# Refining a minibinder against a Marinimicrobia thioredoxin

The target is thiol reductase thioredoxin from a Marinimicrobia bacterium.

Target sequence: MITDHDSYTWFPKQYDAYHPDLNGFDSTNLKKISIKIFMGTWCHDSKREVPRLYKILDELYYDYENFEIIGLTKDKKGYFQDYATFGITNTPTFIFYRGDIEIGRIIEKPVGTLESHIQNILKGKL

Starting binder: DEELQEAIDILKFFYERAKRRGNSKSLLRKFYNMLLTEIKENEEYREKLRKIYERFFKELEEQ

Co-folded model of the target and the binder:
């Protein structure tokens, strides 16, 4: 019997299954970073990457004070001004800020592993 | 309904996490608001989700 709906949904499933490699991850400046996420629960890539991001941030003990998550409709519009203001073309989009300055974003899929892509953004290599 | 059950499971995940870590209710609220933004105009769905969210939020306040 094969069922992906045997009382186990995509969010906890993806979160529990992901085991990021954070050995050597430099989290020194993470407290200064705010994150804005645009996603849709209808989007396969969002269903994969958002729980994984959450797993990484939890293991790094990220302070979610400056964490925002915005849901978009299937046509990717949500609130029109917010969508256009941030230039969102695909979901998920993870935008990383230091203060008011965007230092990088991940669109749809990471380059490499999610944690390595984040590390590169935090180090200014992207 | 599968869509509603998925939303409930997401809220439950963040409720359980808030209990475990003893931290603010803000993530539960942020994900609840995100889920409301995505739902189609279905009054029954929104009401069921609201009742569950309010129960979780109240239980965290009493913690």
């Amino acid at each position: 019997m094969i069922t992906d709906h045997d009382s186990y949904t995509w969010f906890p499933k993806q979160y529990d299954a992901y085991h990021p490699d954070l050995n050597g991850f430099d989290s020194t400046n993470l407290k200064k970073i705010s994150i804005k996420i645009f996603m849709g629960t209808w989007c396969h890539d969002s269903k994969r990457e958002v729980p994984r991001l959450y797993k990484i941030l939890d293991e790094l003990y990220y302070d979610y004070e400056n964490f925002e998550i915005i849901g978009l409709t299937k046509d990717k519009k949500g609130y029109f001004q917010d969508y256009a203001t941030f230039g969102i073309t695909n979901t998920p989009t993870f935008i990383f800020y230091r203060g008011d300055i965007e230092i990088g974003r991940i669109i749809e899929k990471p380059v490499g592993t999610l944690e390595s892509h984040i590390q590169n953004i935090l180090k200014g290599k992207l | 309904d599968e869509e509603l059950q998925e939303a409930i499971d997401i809220l439950k995940f963040f409720y359980e996490r808030a209990k475990r870590r003893g931290n603010s209710k803000s993530l539960l609220r942020k994900f609840y608001n995100m889920l409301l933004t995505e739902i189609k105009e279905n009054e029954e769905y929104r009401e069921k989700l609201r009742k569950i969210y309010e129960r979780f939020f109240k239980e965290l306040e009493e913690q």

Every structure and binding change here is a computational prediction, unconfirmed by measurement.

## 1. E to H at position 38

The binder's E38, on helix 2, lies against target G40, T41 and G71 and hydrogen-bonds to T41's side chain and backbone. With histidine, predicted binding seems level with the start, which remains the working design.

H38 keeps that packing and bonds to the backbone of target T41 and L72, probably an even trade.

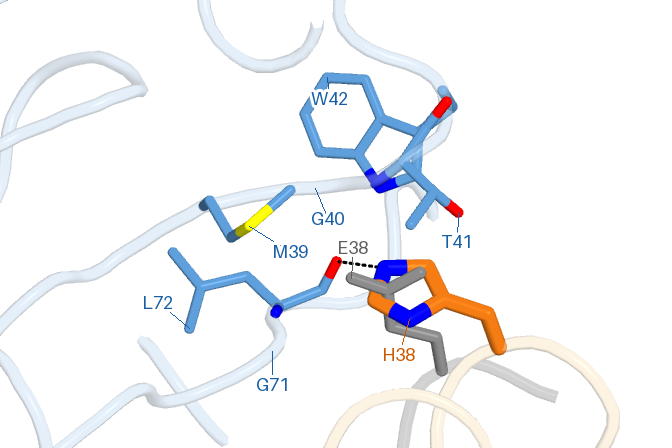
E to H at position 38, with the old side chain gray, the new one orange and target residues, including T41 and L72, blue. Throughout, dashed lines are the polar contacts of just the one model drawn; the discussion ignores those that don't recur across predictions.

## 2. F to D at position 13

F13, on binder helix 1, nestles against target F11, P12 and Y15. Compared with the working design, the aspartate candidate ranks lower for predicted binding and is dropped.

The binder shifts, and D13 reaches only P12. A short, charged side chain is probably poor cover for this aromatic patch.

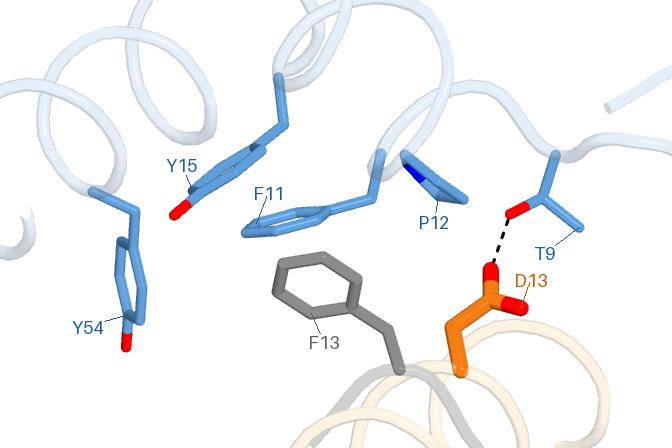
F to D at position 13, beside target F11, P12 and Y15.

## 3. R to N at position 21, K to F at position 30

Binder R21 rests on target D58 and bonds to its backbone, while binder K30 bonds to the backbone of target Y64 and F67. The pair's computed effect on binding is neutral, and neither is kept.

N21 has no lasting contact, but F30 settles among target W10, F11, M39, V50, Y54 and I69. Hydrophobic burial may offset the lost bonds, although the binder now docks differently, which complicates the comparison.

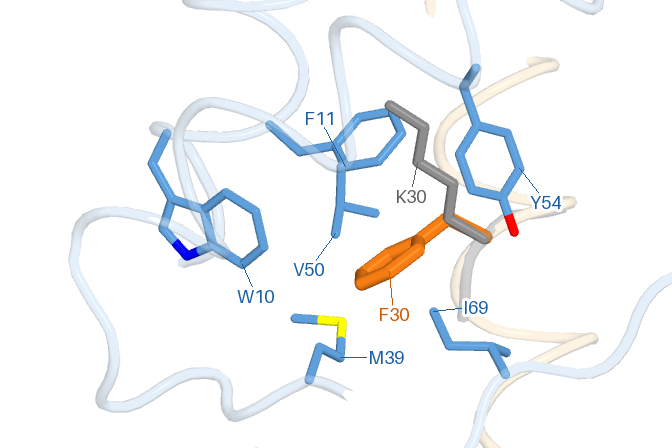
K to F at position 30 near target W10, F11 and Y54, with the old binder overlaid on the new pose.

## 4. E to D at position 6

Binder E6, on helix 1, leans on target W10 and hydrogen-bonds to it. Shortening it has no appreciable effect on modelled binding, so glutamate stays.

D6 only grazes target W10 and K47, suggesting that the original contact contributes little.

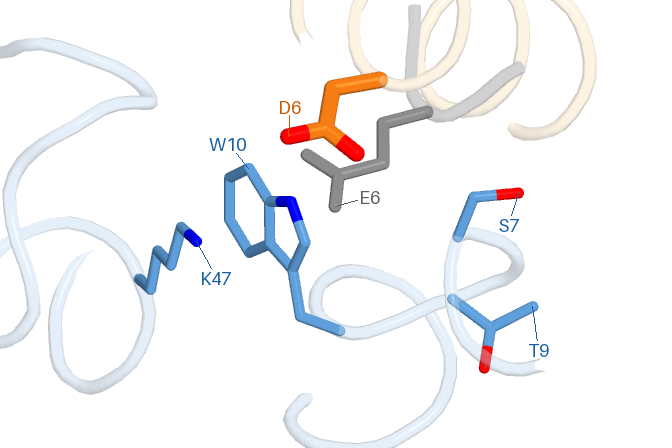
E to D at position 6, near target W10 and K47.

## 5. M to E at position 34

Binder M34, on helix 2, covers the target's strand residues M39, I69 and G71. With glutamate there, predicted affinity worsens, and methionine stays.

In a shifted pose, E34 holds only I69, and binder F31 loses target F11 and I69. Putting a charge on this nonpolar surface likely disturbs the neighboring packing too.

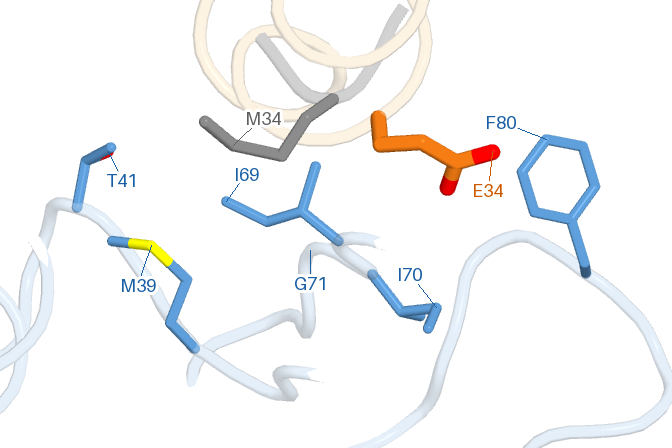
M to E at position 34, facing target M39, I69 and G71.

## 6. E to F at position 6, K to E at position 30

These swaps replace the binder's links to target W10 and to the backbone of target Y64 and F67. Predicted binding is far weaker than for the working design, and both are discarded.

The candidate cannot be placed reliably, so contacts offer no explanation. Glutamate cannot donate hydrogen bonds to backbone carbonyls as lysine does, but either swap could be responsible.

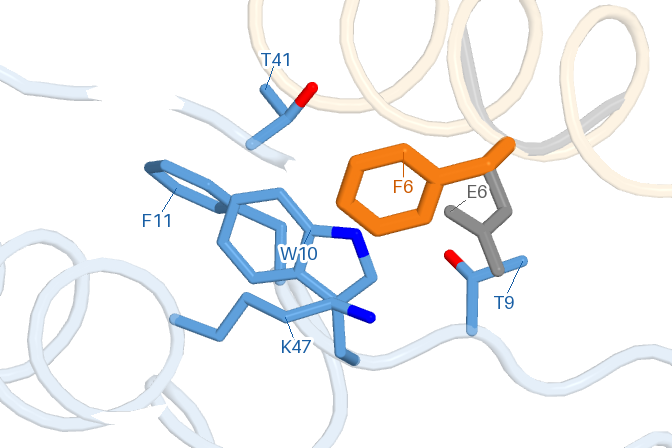
E to F at position 6, overlaid on the earlier pose near target W10 and F11.

## 7. R to I at position 17, M to D at position 34

Binder R17 forms a salt bridge with target D58 and touches Y64, while binder M34 covers the target's strands. Set against the working design, this candidate ranks lower for computed binding and is dropped.

Its pose is uncertain. Losing the salt bridge and again placing an acid at position 34 are both plausible costs.

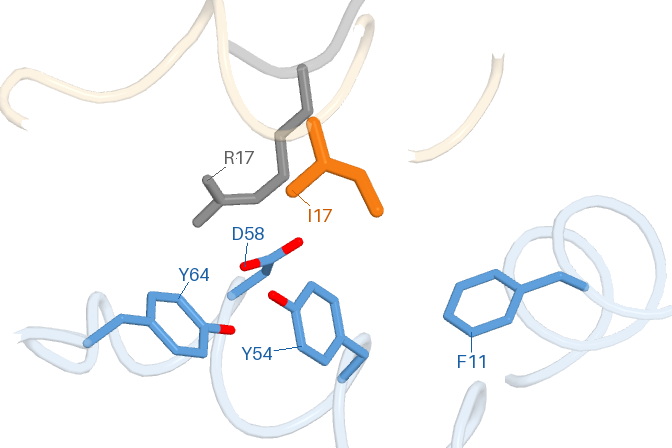
R to I at position 17, overlaid on the earlier pose near target D58 and Y64.

## 8. N to Q at position 23

N23, in the loop between binder helices 1 and 2, makes no consistent contact. The predicted effect of glutamine on binding is positive, and this becomes the working design.

Q23 hydrogen-bonds to target Y54, probably helped by its extra reach. Binder R17 also gains a bond to target Y15, and binder F31 meets target F67, so the benefit may be spread out.

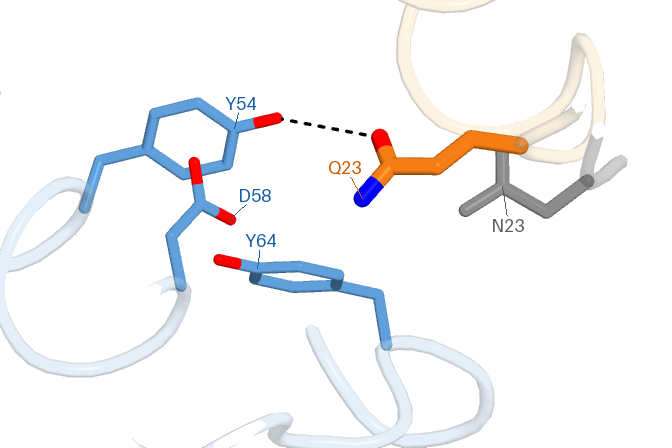
N to Q at position 23, with target Y54, D58 and Y64.

## 9. F to I at position 14

Binder F14, on helix 1, sits against target F11 and Y54. Introducing isoleucine improves modelled binding, and the swap is carried forward.

I14 has the same partners, so its own contacts don't explain the gain. Its smaller size may let nearby arginines resettle: binder R17 moves from target Y54 toward Y15, and binder R21 regains target D58.

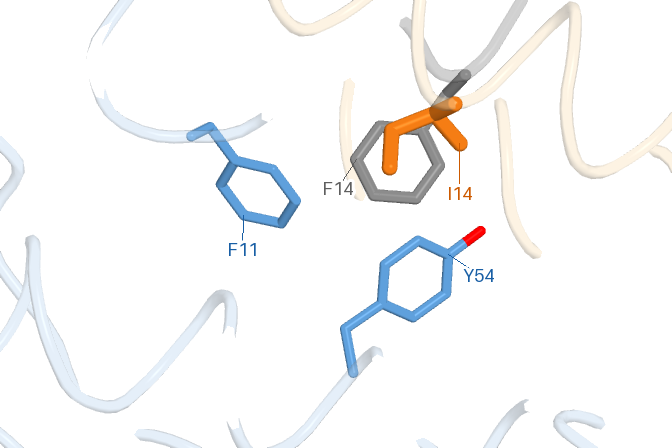
F to I at position 14, against target F11 and Y54.

## 10. A to K at position 7, E to Y at position 38

Binder A7 has no regular partner, while E38 touches target G40 and bonds to T41. With both swaps, predicted affinity improves, and both join the working design.

K7 merely brushes T41. Y38 lies against target T41, W42, G71 and L72 and hydrogen-bonds to the backbone of M39 and L72. A ring with a polar tip plausibly suits this site, though neither swap is tested alone.

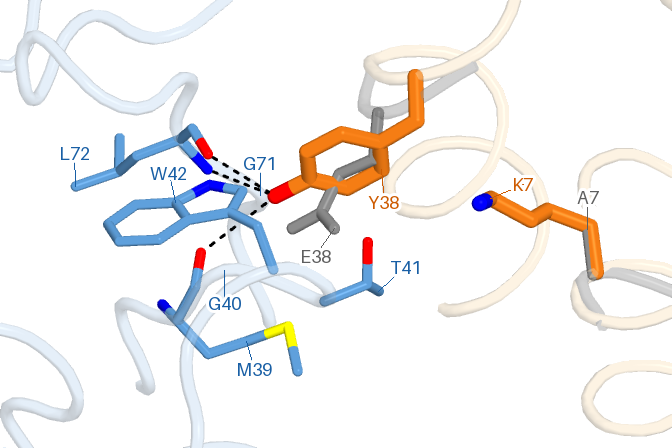
E to Y at position 38 and A to K at position 7, with target M39, T41, W42 and L72.

## 11. K to E at position 12, R to K at position 20

Neither of these residues on binder helix 1 steadily engages the target. Computed binding seems level with the working design, which stands.

The replacements find no partners either, which likely explains why even a charge reversal is tolerated.

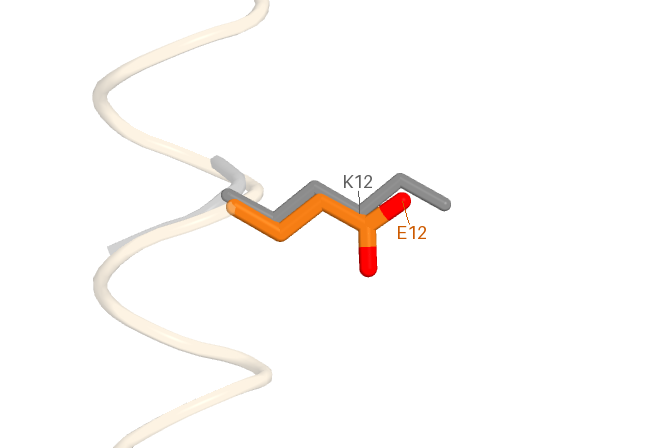
K to E at position 12, with no target residue close enough to draw.

## 12. Y to W at position 38

Binder Y38 spans the target's M39 to W42 stretch and its G71 and L72. Beside the working design, the tryptophan candidate ranks lower for predicted binding, so tyrosine stays.

W38 touches target M39, G40, T41 and G71 and still bonds to L72's backbone, but loses W42 and the bond to M39. Fit and hydrogen-bond placement seem to matter more than ring size.

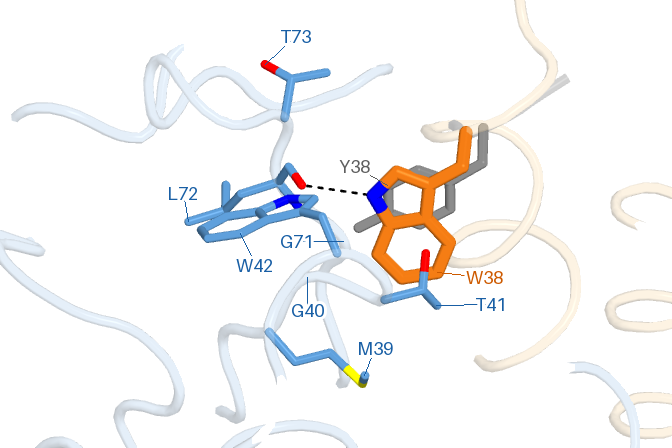
Y to W at position 38, among target M39, W42 and L72.

## 13. L to I at position 27

L27, on binder helix 2, is tucked against target Y54, Y64 and F67. The modelled effect of isoleucine on binding is neutral, and leucine is retained.

I27 meets the same aromatic residues, which apparently accept either branching pattern.

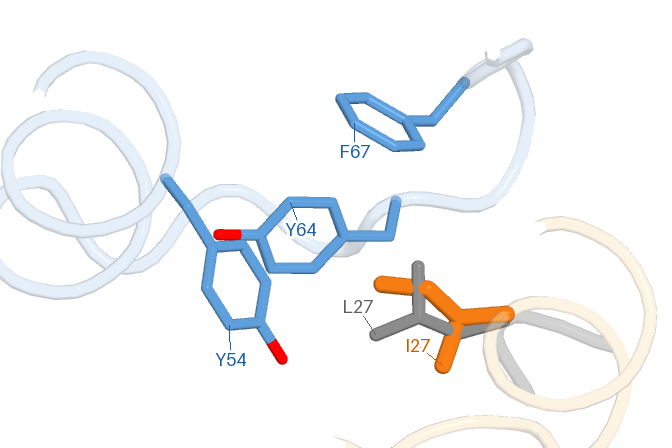
L to I at position 27, beside target Y54, Y64 and F67.

## 14. T to F at position 37

Binder T37, late in helix 2, touches target G71. Introducing phenylalanine leaves predicted binding about the same, and it is not adopted.

F37 extends the contact to target L72 and T73, but the ring may remain too exposed to add much.

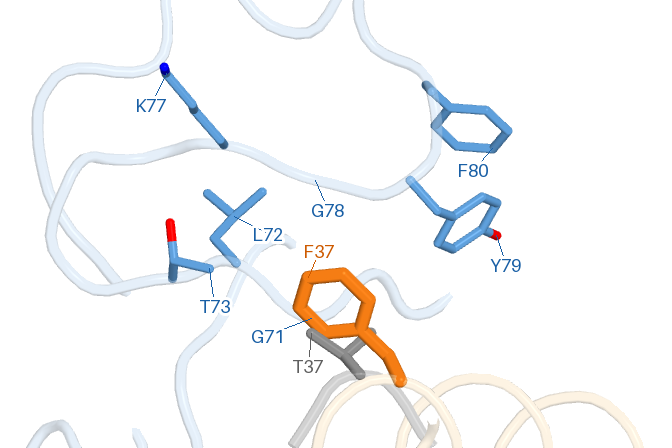
T to F at position 37, near target G71, L72 and T73.

## 15. Q to L at position 23, Y to T at position 38

Binder Q23 now rests on target Y64, while Y38 reaches target W42 and bonds to the backbone of M39 and L72. With these swaps, expected affinity worsens, and both are dropped.

L23 skims target D58, and T38 touches only target G71. New bonds from binder K7 and S26 to target T41 and E65 apparently cannot compensate. Losing the ring is a likely cost, though the loop swap may contribute.

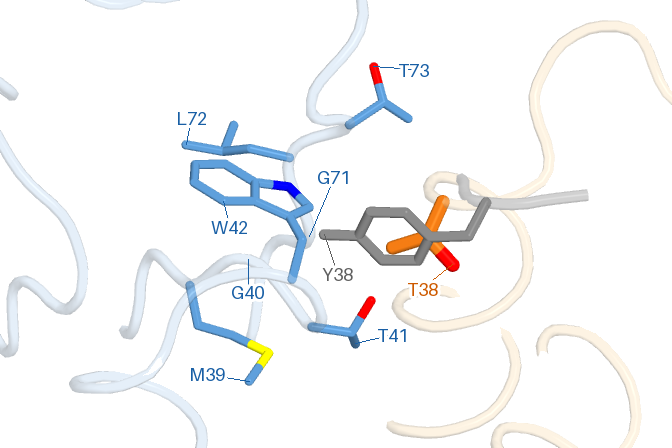
Y to T at position 38, with target W42, G71 and L72.

## 16. F to Y at position 31

Binder F31, on helix 2, presses against target F11, F67 and I69. With tyrosine, predicted binding is far weaker than for the working design, so phenylalanine stays.

Y31 keeps F11 and I69 but loses F67, a small change for so large a drop. The added hydroxyl may be crowded into a hydrophobic space without a hydrogen-bond partner.

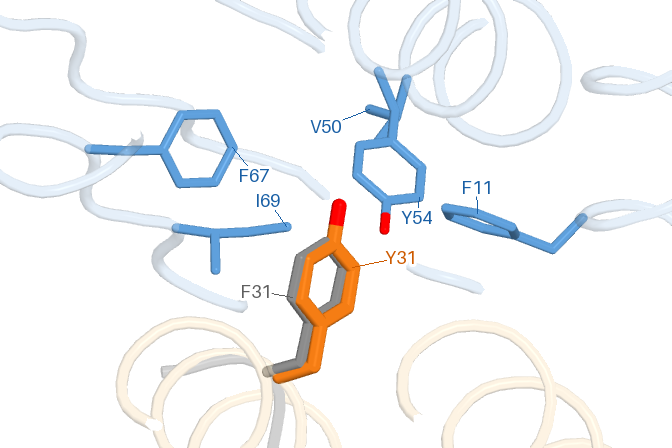
F to Y at position 31, among target F11, F67 and I69.

## 17. E to R at position 6, F to A at position 13

Binder E6 contacts target W10, and binder F13 covers target F11, P12 and Y15. Against the working design, this candidate ranks far lower for computed binding and is discarded.

No dependable pose emerges. Removing the ring at position 13 is a reasonable suspect given candidate 2, but the arginine could also matter.

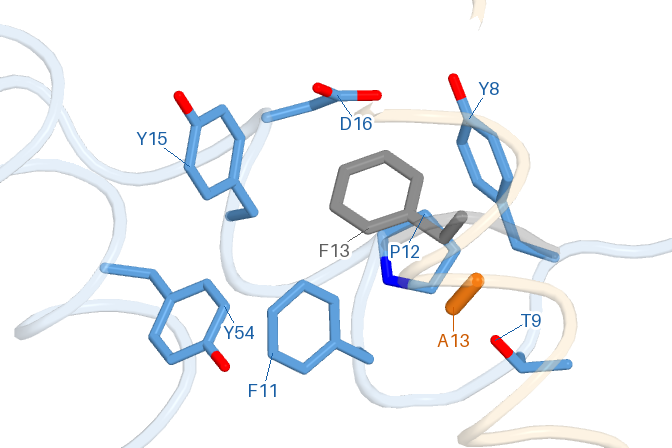
F to A at position 13, overlaid on the earlier pose near target F11, P12 and Y15.

## 18. E to P at position 2, Q to M at position 5

Both residues sit at the start of binder helix 1, without lasting target contacts. The predicted effect on binding is neutral, and neither swap is kept.

The new side chains also stay unengaged, suggesting that these positions lie outside the interface.

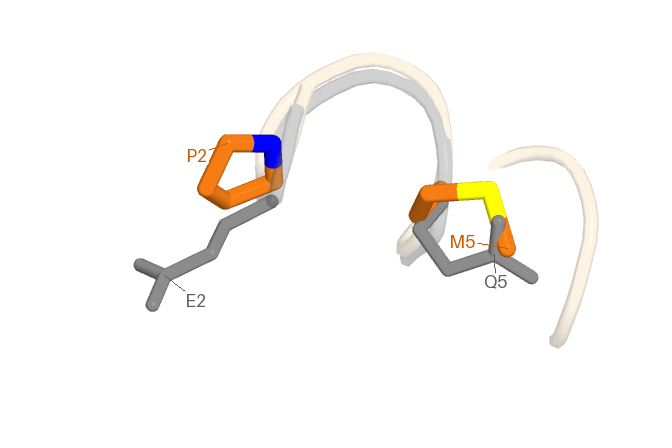
E to P at position 2 and Q to M at position 5, with no target residue close enough to draw.

## 19. K to R at position 40

Binder K40, in the loop after helix 2, just grazes target Y79. Arginine makes no clear difference to modelled binding, so lysine stays.

R40 settles onto Y79, but binder R21 loses target Y61 and binder K30 loses its bond to target Y64. These changes may cancel out.

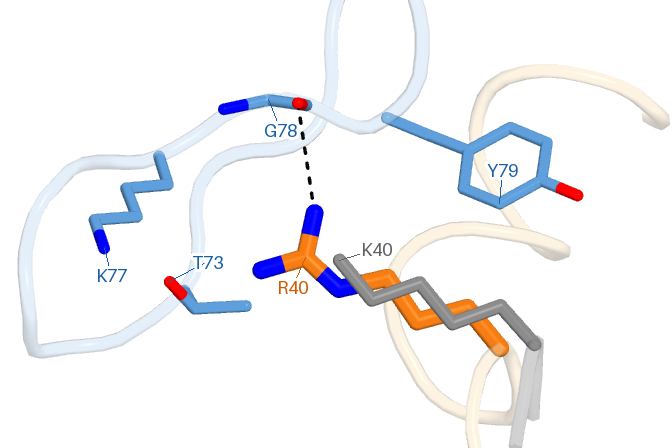
K to R at position 40, near target Y79.

## What this target wants from a binder

The best design is candidate 10, predicted to bind far better than the start. It carries A to K at position 7, F to I at position 14, N to Q at position 23 and E to Y at position 38.

Final binder: DEELQEKIDILKFIYERAKRRGQSKSLLRKFYNMLLTYIKENEEYREKLRKIYERFFKELEEQ

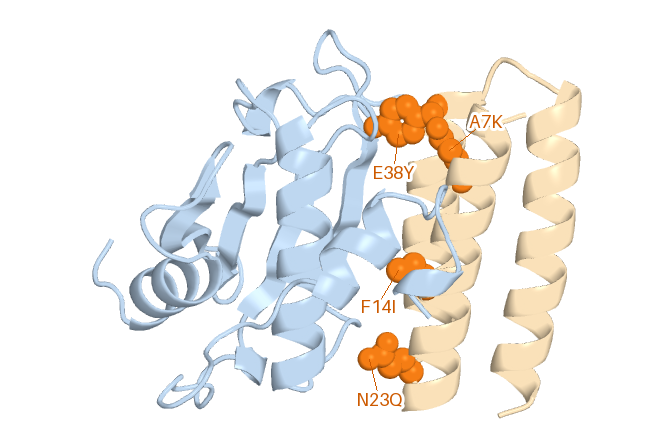
The final complex, with the target pale blue, the binder pale orange and side chains that differ from the start as orange spheres.

The predictions favor a hydrophobic center. Binder I10, F13, I14 and F31 gather around target F11, with isoleucine preferred to phenylalanine at position 14. Binder M34 covers target M39 and I69, and either leucine or isoleucine at position 27 suits target Y54, Y64 and F67.

Around that center, they favor glutamine at position 23 and tyrosine at position 38, where packing combines with bonds to the target's backbone. The best model also pairs binder R17 and R21 with target D58, and binder K30 with the backbone of target Y64, E65 and F67, though no single swap tests these links.

The predictions argue against acids at positions 13 and 34, tryptophan at 38 and especially tyrosine at 31. Added contact at positions 37 and 40 brings no expected gain, while positions 2, 5, 12 and 20 tolerate the swaps tried.